Biochemist: The target is a helix-turn-helix motif protein from Tistrella. Its site is a largely hydrophobic helical surface dotted with arginines.

Target sequence: MTSIPPNRIREMRDRAGLTQEALANAIGQTRQAVHRLETGRTGLTEATLRRIATAVGCEAWQLLAGSETADDARAADLVSPAEVRMVILAVERTLANRGIAASPDQRADMVTSILSNYARLFRGLDQDTLQRIVETSQVIVRI

Starting minibinder: SKREEAKENTALAIIATEIMIAAFKAQEALNQAALKYLIREYNASPGAPKQERKHAMDLIKAVQKTLSKIVKYKKESQENLAALKAEQAKFN

Backbone model:
Amino acid sequence: MTSIPPNRIREMRDRAGLTQEALANAIGQTRQAVHRLETGRTGLTEATLRRIATAVGCEAWQLLAGSETADDARAADLVSPAEVRMVILAVERTLANRGIAASPDQRADMVTSILSNYARLFRGLDQDTLQRIVETSQVIVRI
Amino acid sequence: SKREEAKENTALAIIATEIMIAAFKAQEALNQAALKYLIREYNASPGAPKQERKHAMDLIKAVQKTLSKIVKYKKESQENLAALKAEQAKFN
């Protein structure tokens, strides 16, 4: 059983395909020091965060506990304006068709909830992989 | 009232969940078509350079992983919808 990790260093290191030893070499520390950082037994300085982030190819804030919400927000930036429009229209049309009143705040909450869940599909994908998937989808749509 | 507010919130949650499921179904269909297209292209080019074949296979794997996520999130949303409809049935 895994507990809630104190940070996302191990997660991001695994995504980068690095062993603890490889990360340690990249940041000028021992493998044991990296292990202590990953388990929260050693505090994270800003300098150490920046070195780790550079080594794994991510932003320093992505290494912090709780940054999954901001990572989801970054994935949401990949949702196109056309997809946003489609969700807004789907909400408005469905409310109208069913005769259900909703306040502007309730409508906004519905739209953002739908988009947030949709954006989860993009969570954890690197930019190159996302671009290739988008390019493939464009080919399929045109056929 | 608090009961009437809960009833309204349940109805709105149902609508949002239904729209999410429809979005996941659309993405599922698109990714299934993409996967079939990519596999067909891969099988049609066995003599292509090894690097090109590796890149093609990596893309196939990425689409398969994305499709697995879509199926999982769709199932979760369908389960949530069933629970919301059961809750809705408790209001007149």

Structural biologist: Every structure and binding outcome here is computed rather than measured. Each mutant is compared with the incumbent, the best binder so far.

Biochemist: What does A33I+L59A do? Binder A33, in helix 1, grazes target I140, while L59, in helix 2, rests against target R132.

Structural biologist: It is predicted to be severely damaging. No reliable complex emerges, so I can't separate possible crowding at 33 from lost packing at 59.

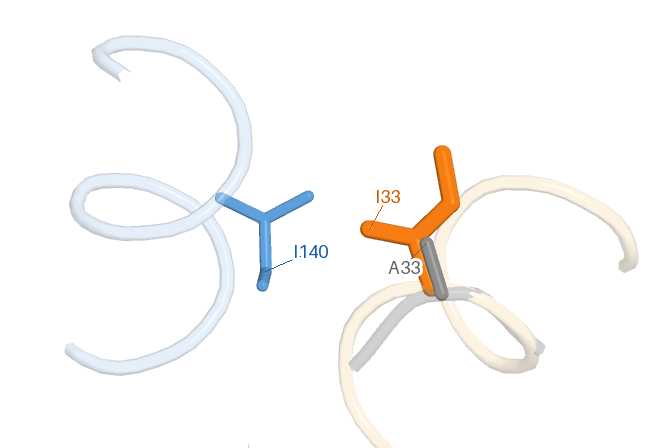
A33I overlaid on the incumbent's pose near target I140, with the old side chain gray, the new orange and target residues blue. In every panel, a dashed line is a polar contact in that particular model; only those that persist from model to model count as bonds in the text.

Biochemist: And I14M+L59N? Binder I14 only brushes target R98.

Structural biologist: This is expected to hurt badly, leaving no credible binding arrangement. Both mutants remove L59, suggesting its packing matters, though neither isolates it.

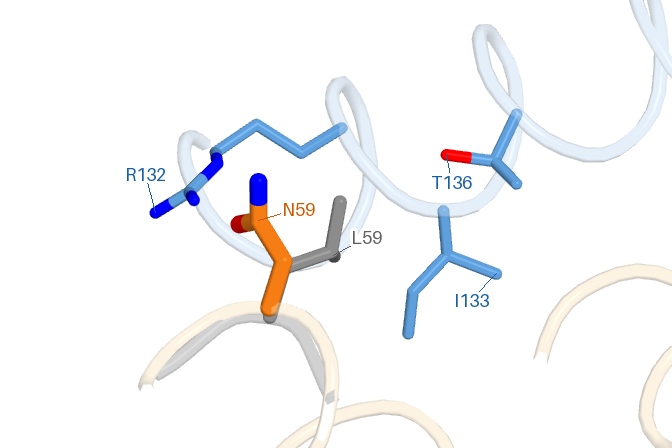
L59N overlaid on the incumbent's pose beside target R132, I133 and T136.

Biochemist: What about E8L? That glutamate has no steady target contact.

Structural biologist: It is predicted to be advantageous and becomes the incumbent. L8 lightly touches target I100, A101 and Q106. Binder L59 gains target I133, while L30 loses target S137 and I140. Either the light contact or removing the negative charge could help.

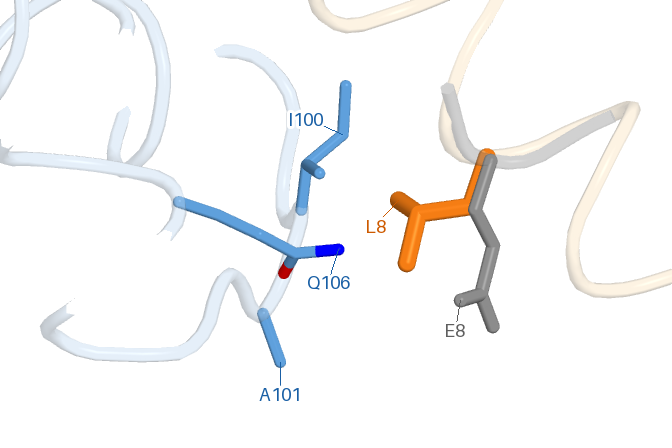
E8L beside target I100, A101 and Q106.

Biochemist: E18R+F24M? Binder E18 forms a salt bridge with target R98, and F24 lies against target N117 and L121.

Structural biologist: Predicted binding weakens sharply, with no dependable pose. Two facing arginines would plausibly repel, although losing the ring may contribute.

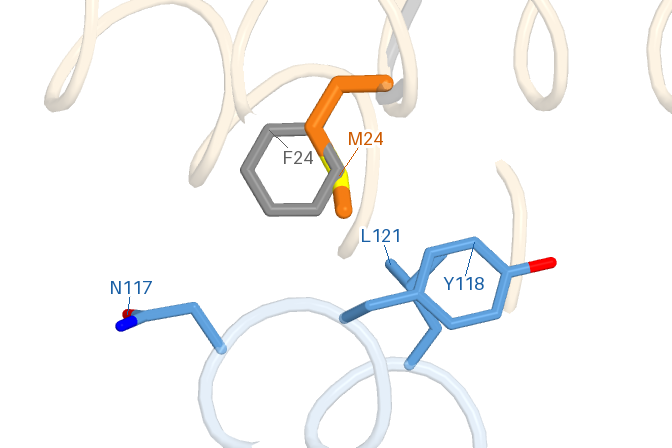
F24M overlaid on the incumbent's pose near target N117, Y118 and L121.

Biochemist: How does A34Q fare? The alanine just reaches target T136 and I140.

Structural biologist: It is predicted to be tolerated, but isn't kept. Glutamine only skims target I133 and T136, apparently adding little.

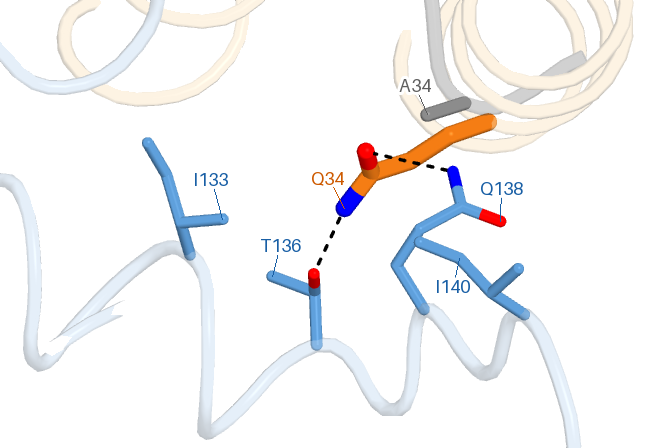
A34Q among target I133, T136, Q138 and I140.

Biochemist: And L8K+N9Q? Both old residues brush target Q106, with L8 also near the target's loop.

Structural biologist: Expected binding is about the same, so the incumbent stays. K8 hydrogen-bonds to the backbone of target A101, and Q9 still grazes target Q106. Perhaps position 8 benefits more from losing glutamate than from gaining leucine.

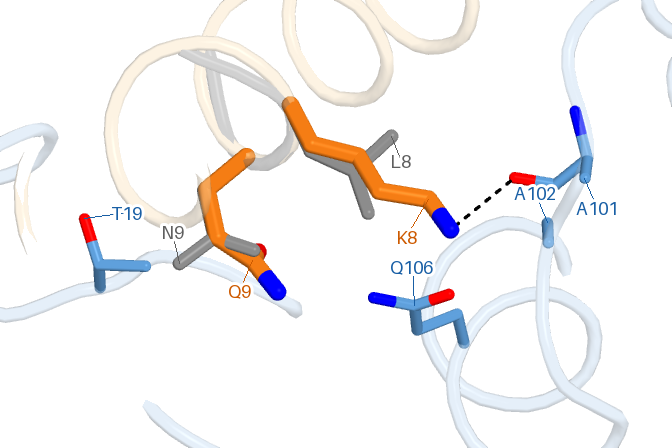
L8K+N9Q near target A101 and Q106, with the old binder superimposed.

Biochemist: What of F24Q alone, replacing the ring against target N117 and L121?

Structural biologist: It is predicted to weaken binding. Glutamine hydrogen-bonds to target N117, but the binder shifts, gaining packing on target S113 and Y118 while losing it on I133, T136 and I140. A hydrogen bond seems a poor trade for the ring's broad face.

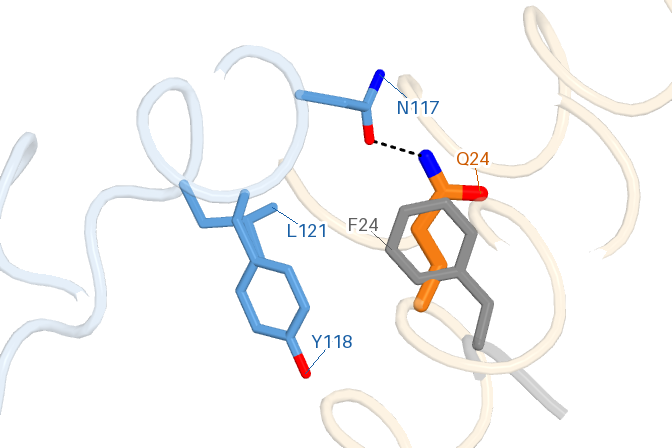
F24Q beside target N117, Y118 and L121.

Biochemist: M20Y+A34K? Binder M20 sits against target I114 and N117, while A34 skims target T136 and I140.

Structural biologist: The pair is expected to hurt. The binder docks differently, with Y20 hydrogen-bonding to target S113 and N117 and touching L121, while K34 finds no steady partner. Tyrosine may be too bulky for the original fit, but lysine could share the blame.

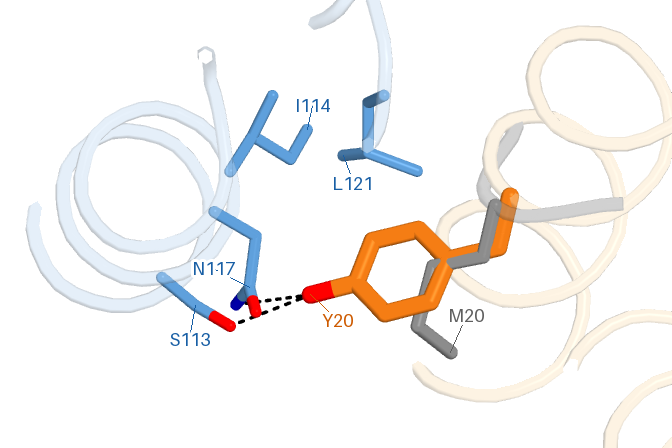
M20Y near target S113, I114, N117 and L121, with the old binder superimposed.

Biochemist: And A16E+I19H? Both old residues contact target I114, and I19 also meets target A90 and V91.

Structural biologist: That is predicted to be very damaging. The binder can't be placed with confidence, probably because charged or polar groups are costly to bury against this nonpolar patch.

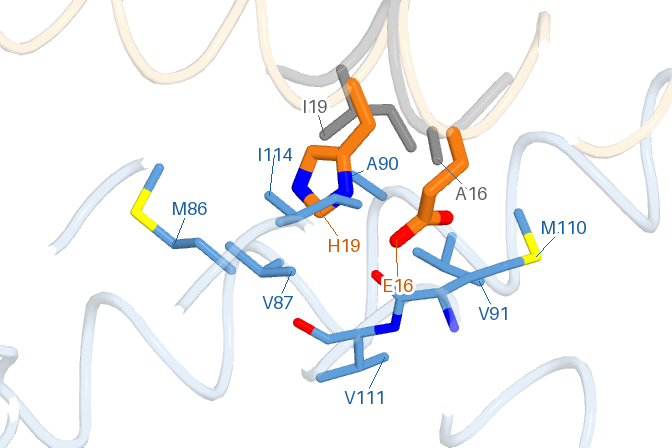
A16E+I19H overlaid on the incumbent's pose near target A90, V91 and I114.

Biochemist: What about L12K+K69R? Binder L12 nestles against target A102, Q106 and M110, and K69 hydrogen-bonds to the target backbone at L121 and R123.

Structural biologist: It is expected to hurt greatly, and no trustworthy pose results. I suspect a buried charge at 12, although arginine might also disturb those backbone bonds.

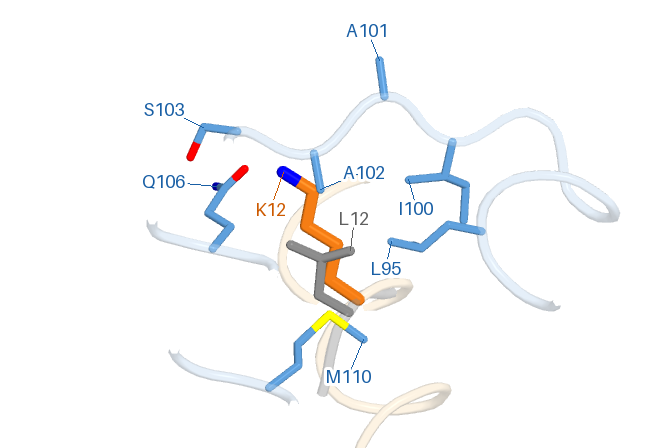
L12K overlaid on the incumbent's pose near target A102, Q106 and M110.

Biochemist: F24Y+Y73F? Both rings lean on target L121, and binder Y73 also meets target R120.

Structural biologist: The pair is predicted to be tolerated, without displacing the incumbent. Y24 keeps target L121 and hydrogen-bonds to the backbone of N117, while F73 retains both partners. The rings seem to matter more than the hydroxyls.

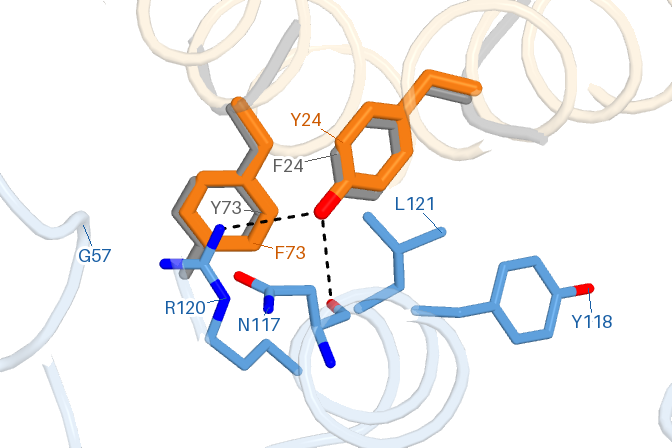
F24Y+Y73F near target N117, R120 and L121, with the old binder superimposed.

Biochemist: And E5R+H55E? Binder E5 has no steady contact, and H55 makes a backbone hydrogen bond with target R132.

Structural biologist: This is expected to help, and both substitutions carry forward. R5 remains unengaged, E55 keeps the bond, and binder A23 gains packing on target Y118. Those contacts don't clearly explain it; attraction between E55 and target R132 is one possibility.

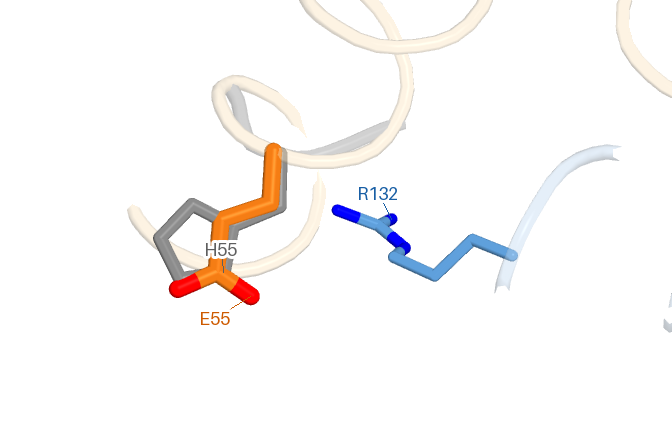
H55E beside target R132.

Biochemist: M20L+T66L? Binder M20 contacts target I114 and N117, while T66 scarcely reaches target L125.

Structural biologist: Together they are predicted to strengthen binding, giving a new incumbent. L20 keeps both partners and adds target Y118, and L66 settles against target L121 and I133, though binder A33 loses target I140. Broader hydrophobic packing is the likely reason, with neither leucine credited alone.

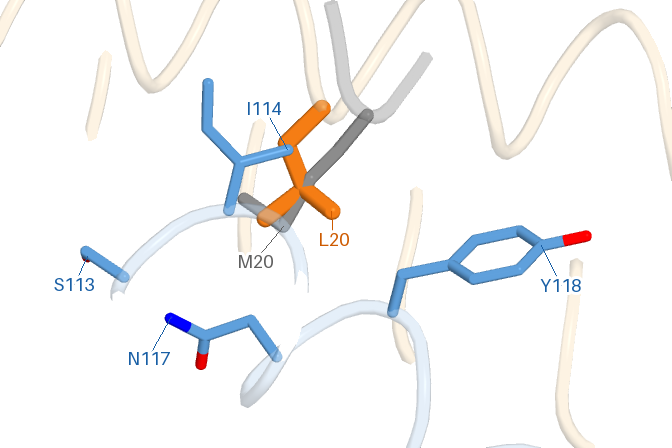
M20L among target S113, I114, N117 and Y118.

Biochemist: How about F24H+K72F? Binder F24 now rests on target Y118 and L121, and K72 has no steady partner.

Structural biologist: Predicted binding hardly changes, and neither is kept. H24 holds target L121, F72 stays unengaged, and binder L20 loses target I114. A smaller ring apparently suffices.

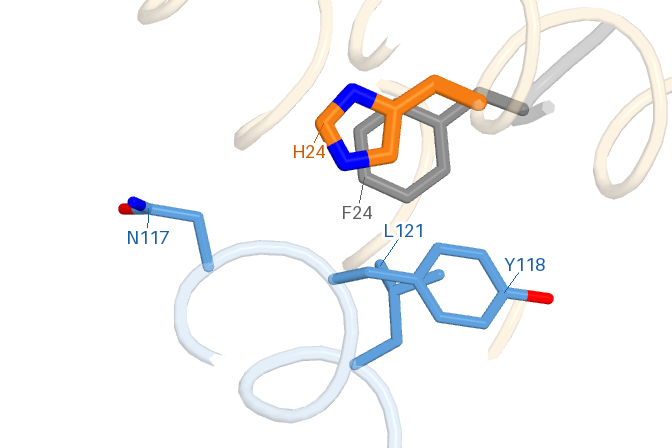
F24H beside target N117, Y118 and L121.

Biochemist: A23Y+Q27N? Both old residues contact target Y118; Q27 hydrogen-bonds to it and also meets target L121.

Structural biologist: This is predicted to be damaging. Y23 reaches target M86 and V87, but N27 only grazes target Y118. The shorter amide probably can't span the hydrogen bond, and tyrosine's bulk may interfere too.

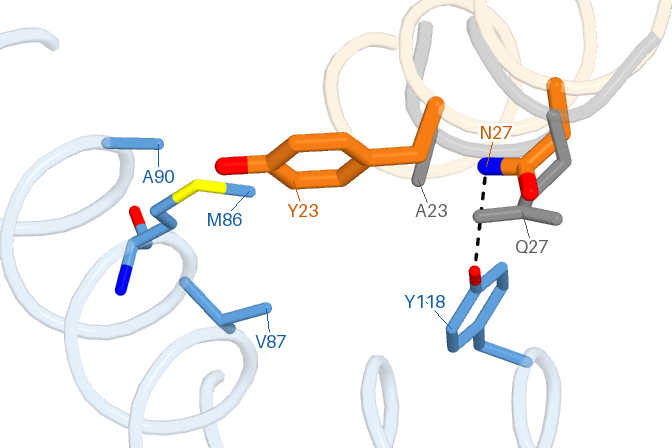
A23Y+Q27N near target M86, V87 and Y118, with the old binder superimposed.

Biochemist: And I19L+F24N? Binder I19 contacts target A90, V91 and I114, while F24 covers target Y118 and L121.

Structural biologist: It is expected to hurt. L19 keeps the same partners, whereas N24 almost loses its own. That points to the missing ring, as with F24Q, without clearing I19L.

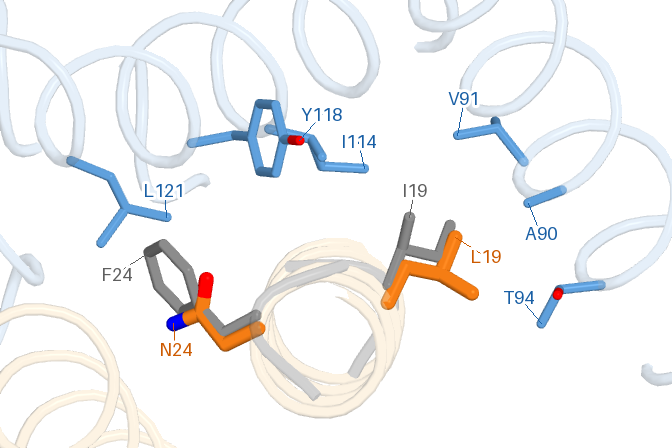
I19L+F24N near target A90, V91, I114, Y118 and L121, with the old binder superimposed.

Biochemist: Which design comes out best overall?

Structural biologist: The one carrying E5R+E8L+M20L+H55E+T66L. It is predicted to bind far better than the start, with a confidently modelled interface.

Final sequence: SKRERAKLNTALAIIATEILIAAFKAQEALNQAALKYLIREYNASPGAPKQERKEAMDLIKAVQKLLSKIVKYKKESQENLAALKAEQAKFN

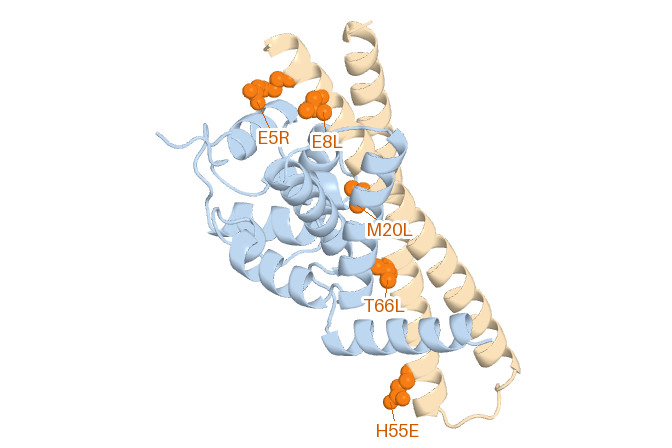
The final complex, with the target pale blue, the binder pale orange and side chains that differ from the start as orange spheres.

Biochemist: So what does this target want from a binder?

Structural biologist: On binder helix 1, the predictions favor nonpolar L12, I15, A16, I19 and L20 against the patch around target V91, M110 and I114. They also favor E18 opposite target R98, a ring at 24 against target L121, and Q27 reaching target Y118. Binder Y37 and L38 cover the target from T136 to I140, though neither is varied.

On helix 2, they favor leucines at 59 and 66 against target I133, E55 near target R132, K69 bonding to the target backbone, and an aromatic at 73 with E76 beside target R120.

They argue against glutamate at 8, charged or polar residues at 12, 16 and 19, a positive charge at 18, bulky rings at 20 and 23, amides at 24, and shorter or more polar replacements at 27 and 59. Most of these warnings come from paired substitutions, so individual blame remains an inference.